Q: The target is a type II toxin-antitoxin system HicB family antitoxin from Methylophilus sp. 13: MKNVEFTIEKCCDTKQYVGIIPGISGAHSQGDSIKSLLDNLKEVCELLDVKDVLLTGQYEGAAYKMTL

The starting antibody Fv, numbered sequentially along each chain, is: VH: QVQLLESGGKLVKPGGSLRLSCAASGFIIQEYDIIWIRQAPGKGLEWISYIEEPGNIEIYADSLMGRFTISRDNAKNSLYLQMNSLRTEDTAVYYCARPRETKGRGGGPLFLFDHWGQGTLVTVSS VL: DIVMTQSPLSLPVTPGEPASISCRSSQSLLDSKGNDLLEWYLQKPGQSPQLLIYLASKRFSGVPDRFSGSGSGTDFTLKISRVEAEDAGVYYCMQTRQFRLTFGGGTKVEIK

The two are predicted to dock like this:
Amino acid sequence: MKNVEFTIEKCCDTKQYVGIIPGISGAHSQGDSIKSLLDNLKEVCELLDVKDVLLTGQYEGAAYKMTL
Amino acid sequence: QVQLLESGGKLVKPGGSLRLSCAASGFIIQEYDIIWIRQAPGKGLEWISYIEEPGNIEIYADSLMGRFTISRDNAKNSLYLQMNSLRTEDTAVYYCARPRETKGRGGGPLFLFDHWGQGTLVTVSS
Amino acid sequence: DIVMTQSPLSLPVTPGEPASISCRSSQSLLDSKGNDLLEWYLQKPGQSPQLLIYLASKRFSGVPDRFSGSGSGTDFTLKISRVEAEDAGVYYCMQTRQFRLTFGGGTKVEIK
């Protein structure tokens, strides 16, 4: 299982959270909340056939961990 | 009747490891978000971690990431907190809690933790 | 981290008298929808915490109407209009603006 970092940012224009997995083309998504962002990012990863990966990210003092 | 029961707290030496359990009755634990919170003797409440259903998203206080890990045992309707590299500062009563409803994730940041266990005491001392 | 500061640390109250507890956050707890993301909990002696107030001012189901929450942004207050013996314990505010949840240091209400 590979450890892969993702980033979370809040877009000032749309007020949505944006998640990106650097180094995987097309692996990005957005959401109204961090929870919906992570759900959407998981769906994108399924469509891209990204599996056997441990995604980790940090935002505002919390560490997020998601197994694909 | 909704109930949560923490167990596994005991005396452990610094650098040791300990696994805590959070057992649910009256509901299916994997349908709910679960929070772990601790309280050092004579001190206030401190958030440790949060697990969201059903995406299996684990969220930790970033200072605890790597030392503390959540896992599930759906057959026993339980959640576990594995604690490694324990320090004297980890001495506390550890609580698990769940929100009132499964729907909190869609309505924004409502936590509403209205069901708590009685707590289990972890003492880290030489 | 959002630092939550409560005052007073200890509050002795005569039965039937009002009580007021302050909670101040280091950052605004308003979200983009105008909600104040603050909850109040009571921990009675020897018990686990129990939820009293959410969204700064809304009473949770079954909470007596002598409890009220108010405030916005960074300054919040929990009031008990007539304190009863069963209200003794430590009161905590908790911010939910960030997933890194933080609590105030607690206010111990004692019945005297």

A: All structures and binding effects here come from computation, not measurement.

Q: In which direction do heavy glutamate 52 to isoleucine and isoleucine 57 to glutamine push binding?

A: Sharply downward, in the prediction. Originally, heavy Glu52 forms a salt bridge with target Lys35, and heavy Ile57 rests against target Lys35, Leu38 and Met66. The mutant cannot be placed reliably, so blaming the lost charge or hydrophobic contact is only an inference.

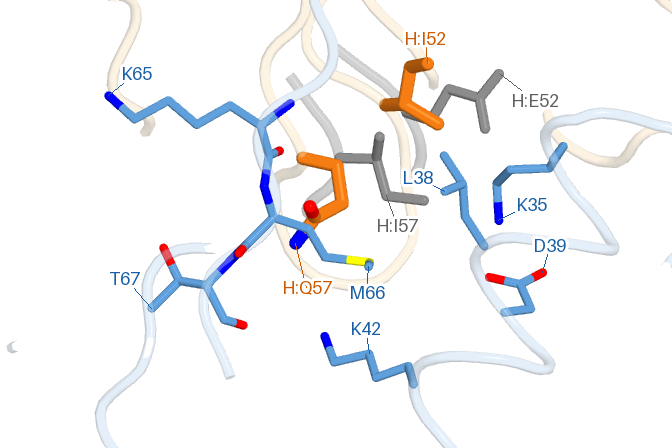
Heavy Ile52 and Gln57 overlaid on the earlier pose near target Lys35, Leu38 and Met66, with old side chains gray, new ones orange and target residues blue. Only one of the repeated predictions is pictured each time, with dashes for its possible hydrogen bonds; the text goes by what most predictions agree on, which may be fewer bonds.

Q: Do heavy isoleucine 57 to valine and glutamate 58 to aspartate strengthen or weaken the complex?

A: They are predicted to weaken it. Heavy Val57 still touches target Leu38 and Met66 but misses Lys35. Heavy Asp58 keeps the backbone hydrogen bond to target Lys65 but stops packing against it. Shortening these side chains probably loosens the fit.

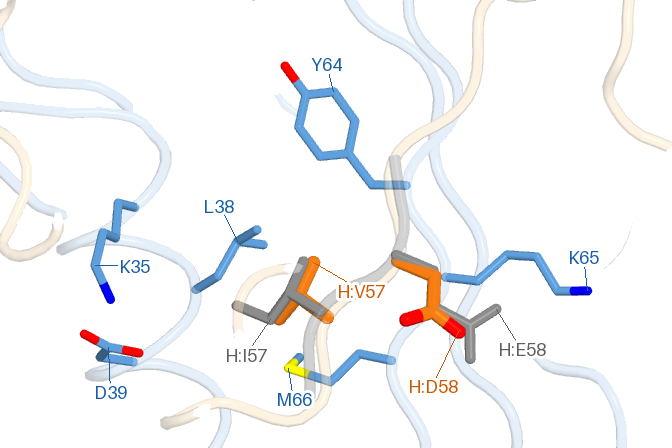
Heavy Val57 and Asp58 with target Lys35, Leu38, Lys65 and Met66.

Q: What is the effect of heavy arginine 105 to lysine with light arginine 97 to leucine, phenylalanine 99 to tyrosine and arginine 100 to proline?

A: Neutral, as modelled. Light Leu97 removes a positive charge near target Lys10, while light Tyr99 keeps target Tyr64 but loses Ile34. Light Pro100 sits against target Gly61 as arginine does, and heavy Lys105 has no lasting contact. Gains and losses may cancel.

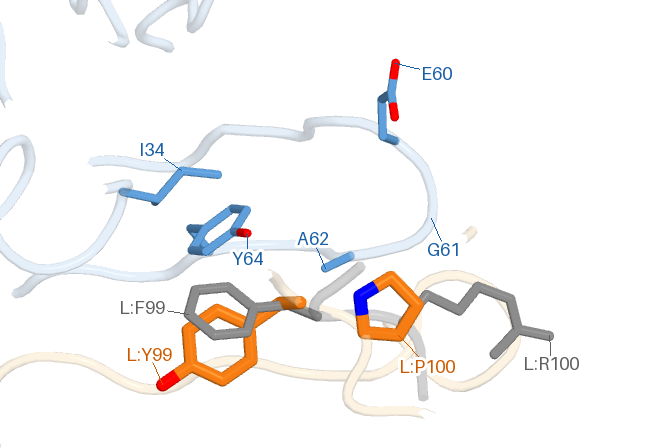
Light Tyr99 and Pro100 with target Ile34, Gly61 and Tyr64.

Q: Should heavy glutamate 58 to serine with arginine 105 to phenylalanine bind worse than the working design?

A: No, it should bind about the same. Heavy Ser58 gives up packing against target Lys65 but retains their backbone hydrogen bond, which needs no acidic side chain. Heavy Phe105 settles against target Lys35, perhaps compensating.

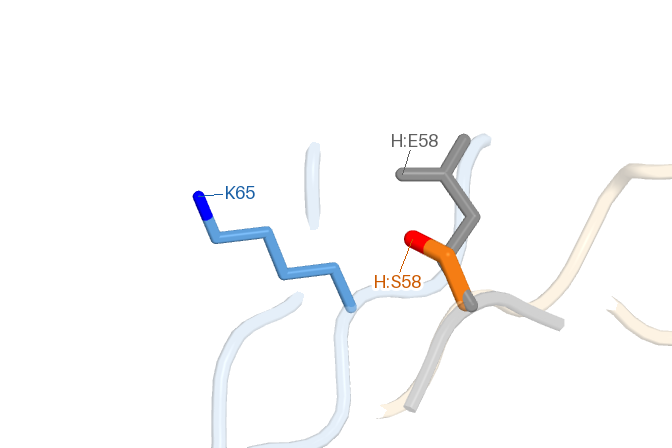
Heavy Ser58 with target Lys65.

Q: Is a mutant with heavy isoleucine 59 to aspartate and light arginine 97 to isoleucine, phenylalanine 99 to tryptophan and arginine 100 to valine a poorer binder?

A: Yes, far poorer by prediction, with no dependable pose. In the working design, heavy Ile59 and light Phe99 both lie against target Tyr64. A charge or a bulkier ring could disrupt that hydrophobic cluster, though no single mutation can be blamed.

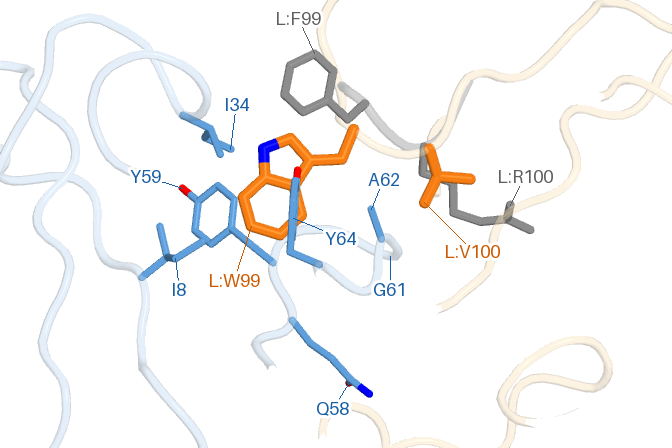
Light Trp99 and Val100 overlaid on the earlier pose near target Ile34, Gly61 and Tyr64.

Q: Do heavy asparagine 56 to threonine and light arginine 100 to proline cost any binding?

A: No, predicted binding improves, and this becomes the working design. Heavy Asn56 only grazes target Lys65, whereas the threonine packs against and hydrogen-bonds to target Lys42 and pairs its backbone with target Thr67. Threonine's branched side chain suits an extended backbone, which may help. Light Pro100 stays against target Gly61, and its share of the gain is unknown.

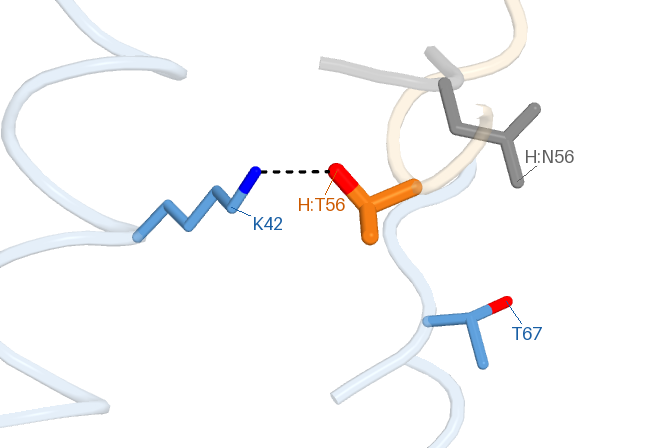
Heavy Thr56 with target Lys42 and Thr67.

Q: Which way do light glutamine 98 to glutamate and phenylalanine 99 to tyrosine move binding?

A: Predicted binding stays about level. Light Glu98 turns a glancing contact with target Tyr17 into a hydrogen bond, and light Tyr99 keeps a ring against target Tyr64. Heavy Tyr50 and Ile57 lose contact with target Lys35 and Met66 respectively, possibly offsetting the new bond.

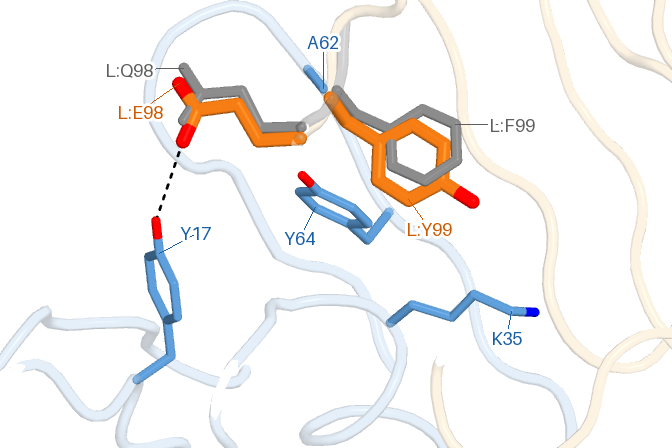
Light Glu98 and Tyr99 with target Tyr17 and Tyr64.

Q: Do heavy phenylalanine 111 to glutamine and light leucine 30 to glutamate strengthen or weaken the complex?

A: Neither, in the prediction. Neither position engages the target consistently before or after, which probably explains why they tolerate polar replacements.

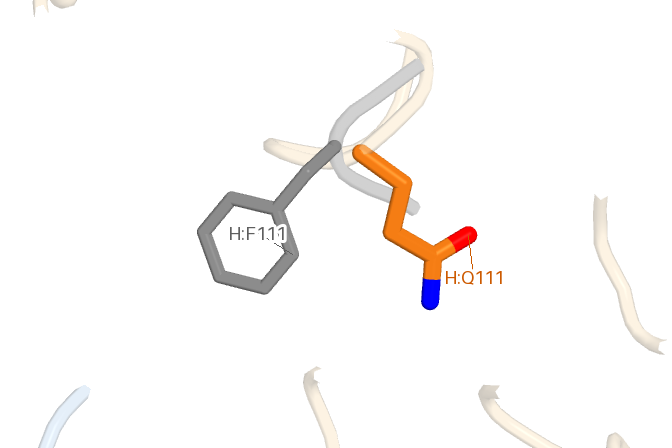
Heavy Gln111, with no target residue near enough to show.

Q: What is the effect of heavy aspartate 33 to tryptophan and glutamate 58 to tyrosine?

A: Negative, and the computed drop is large. In the working design, heavy Asp33 brushes target Lys35, and heavy Glu58 pairs its backbone with target Lys65. Replacing acids near lysines with large rings may cause crowding and remove attraction, but the mutant's pose is too uncertain to tell.

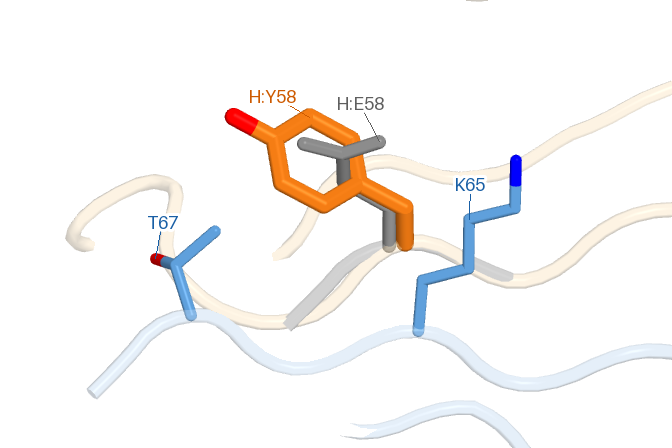
Heavy Tyr58 with target Lys65 and Thr67.

Q: Should heavy glutamate 52 to aspartate and proline 54 to glutamate, with light glutamine 98 to glutamate and phenylalanine 99 to tyrosine, bind worse than the working design?

A: No, it is expected to bind better, and all four mutations join the working design. Heavy position 52 switches its salt bridge from target Lys35 to Lys42 and no longer sits close to the like charge of target Asp39. Heavy Glu54 also bridges to that Lys42, which proline only skims, although heavy Thr56 loses its hydrogen bond there.

Light Glu98 and Tyr99 again meet target Tyr17 and Tyr64. That pair is neutral alone, so the heavy mutations probably drive the gain, though they are not separated from each other.

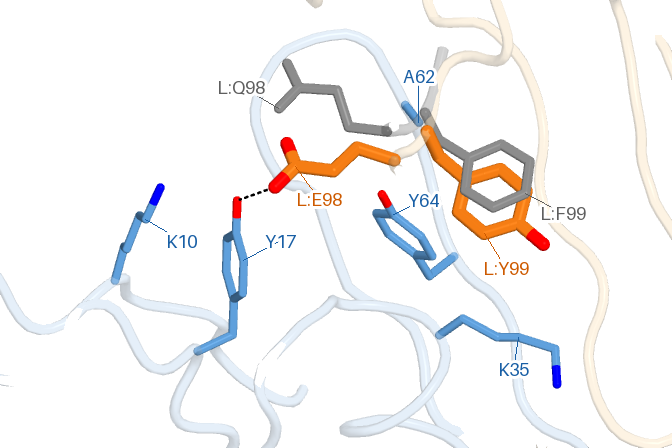
Light Glu98 and Tyr99 with target Lys10, Tyr17 and Tyr64.

Q: Do heavy tyrosine 50 to aspartate and glycine 106 to threonine, with light aspartate 31 to asparagine and tyrosine 99 to serine, make a poorer binder?

A: Yes, as modelled, even though heavy Asp50 and Asp33 gain salt bridges with target Lys35. Light Ser99 still touches target Tyr64 but offers much less surface than a ring, a plausible cause. Heavy 106 and light 31 have no stable target contact either way.

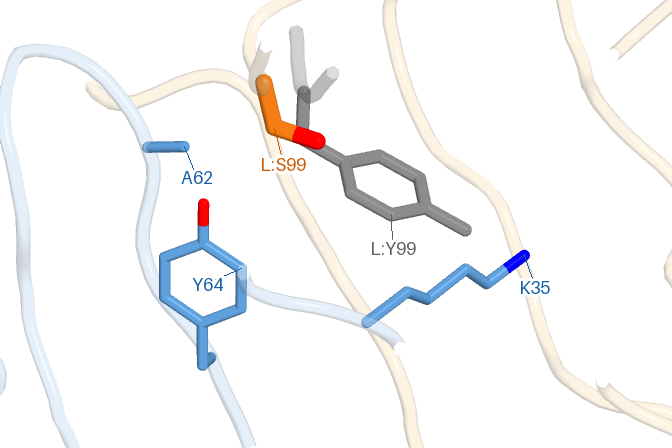
Light Ser99 with target Lys35, Ala62 and Tyr64.

Q: Is there any cost to heavy threonine 56 to serine, glycine 106 to glutamate and glycine 108 to serine, with light serine 32 to valine?

A: No, computed binding holds. Heavy Ser56 keeps the backbone bond to target Thr67 and hydrogen-bonds to target Lys42 in place of packing. Light Val32, lacking a hydroxyl, trades a hydrogen bond to target Asp32 for packing against it and target Lys15. Heavy 106 and 108 remain unengaged.

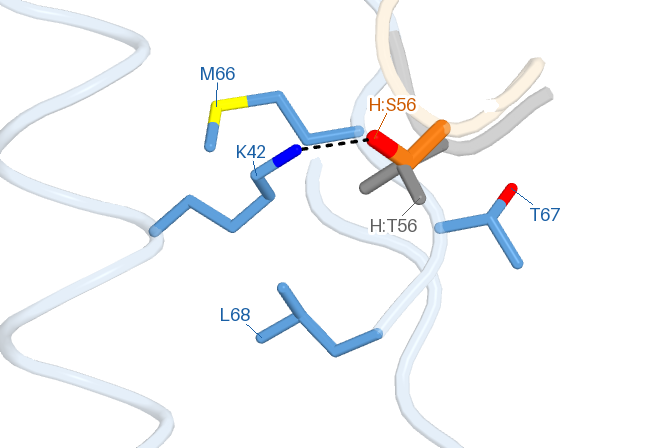
Heavy Ser56 with target Lys42 and Thr67.

Q: In which direction do light glutamate 98 to arginine and proline 100 to histidine push binding?

A: Downward, by prediction. Light Arg98 exchanges the hydrogen bond to target Tyr17 for a salt bridge with target Glu60, and light His100 adds a hydrogen bond to the backbone of target Gly61. However, the binder shifts, and heavy Asp62 and light Ser32 lose hydrogen bonds, which may outweigh those gains.

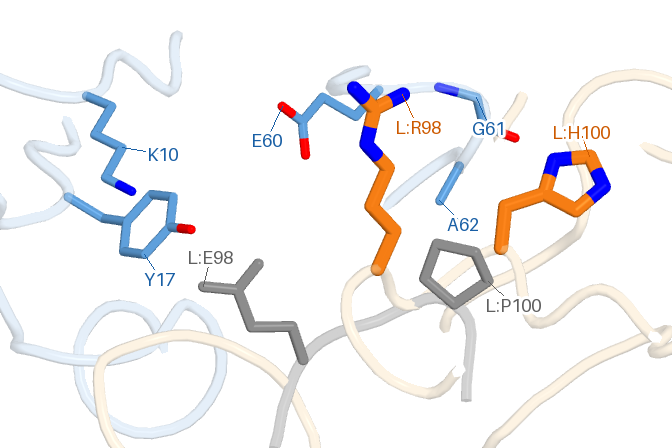
Light Arg98 and His100 with target Tyr17, Glu60 and Gly61.

Q: Do heavy glycine 106 to serine and glycine 107 to phenylalanine, with light serine 32 to tyrosine and arginine 97 to glycine, strengthen or weaken the complex?

A: They weaken the modelled complex. Light Tyr32 keeps the hydrogen bond to target Asp32 and adds packing, but light Gly97 loses arginine's bond to that residue's backbone. Neither heavy position holds a target contact. Moving glycines may alter loop flexibility, but the contacts give no clear explanation.

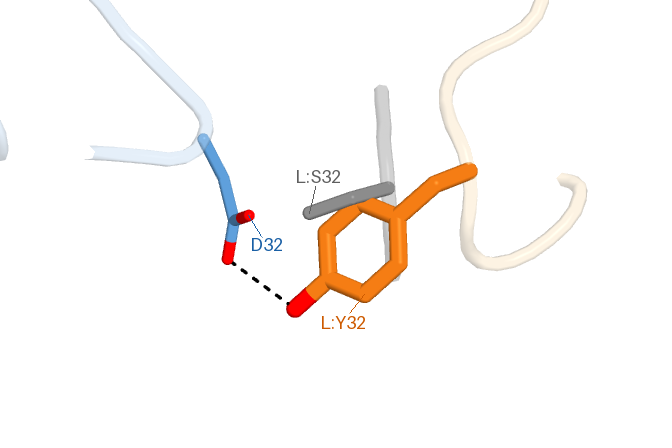
Light Tyr32 with target Asp32, the old binder overlaid on the new pose.

Q: What is the effect of heavy glutamate 54 to lysine, threonine 56 to glutamate and arginine 105 to lysine, with light arginine 97 to leucine?

A: Neutral, as computed. Heavy Lys54 loses the salt bridge to target Lys42, but heavy Glu56 supplies one while keeping its backbone bond to target Thr67, so one acid may stand in for another. Heavy 105 stays unengaged. Light Leu97 drops the bond to target Asp32, suggesting that bond is dispensable.

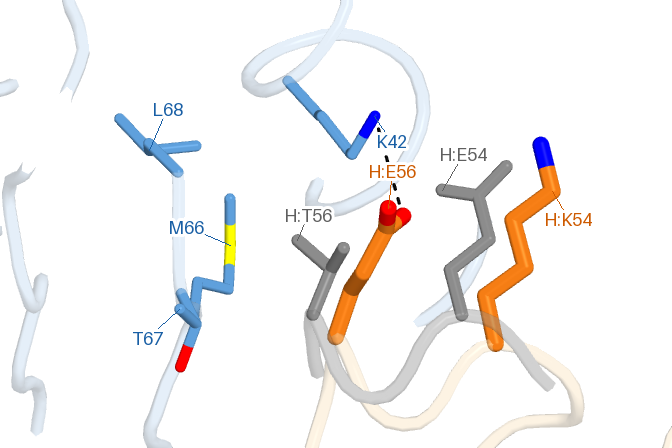
Heavy Lys54 and Glu56 with target Lys42 and Thr67.

Q: Which design comes out best overall?

A: The one carrying heavy Asp52, Glu54 and Thr56 with light Glu98, Tyr99 and Pro100. It is predicted to bind better than the start, with a confidently modelled interface: VH: QVQLLESGGKLVKPGGSLRLSCAASGFIIQEYDIIWIRQAPGKGLEWISYIDEEGTIEIYADSLMGRFTISRDNAKNSLYLQMNSLRTEDTAVYYCARPRETKGRGGGPLFLFDHWGQGTLVTVSS VL: DIVMTQSPLSLPVTPGEPASISCRSSQSLLDSKGNDLLEWYLQKPGQSPQLLIYLASKRFSGVPDRFSGSGSGTDFTLKISRVEAEDAGVYYCMQTREYPLTFGGGTKVEIK

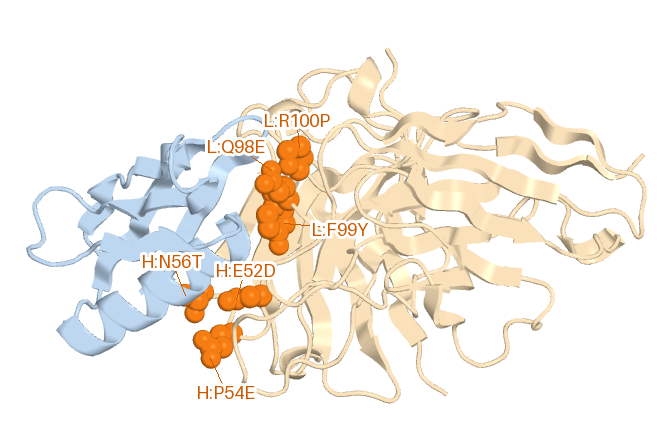
The whole final complex, target pale blue and binder pale orange, with side chains that differ from the start as orange spheres.

Q: What does this target want from a binder?

A: The predictions favor backbone pairing of heavy 56, 58, 60 and 62 with target Thr67, Lys65, Ala63 and Gly61, along a target strand and its adjoining loop. They also favor acids facing Lys42 on the target helix: heavy Asp52 and Glu54, with Thr56 alongside. Serine or glutamate at heavy 56 is tolerated in combination with other mutations.

Hydrophobic contact comes from heavy Ile57 against target Leu38, and from heavy Ile59 and a phenylalanine or tyrosine at light 99 against target Tyr64. Light Glu98 and Pro100 suit target Tyr17 and Gly61.

The things to avoid are inferred from combined mutations: removing the acid at heavy 52, smaller or polar replacements for those isoleucines, serine or tryptophan at light 99, large rings at heavy 33 and 58, and light Arg98 with His100. An added salt bridge does not assure better predicted binding when packing or the pose changes with it.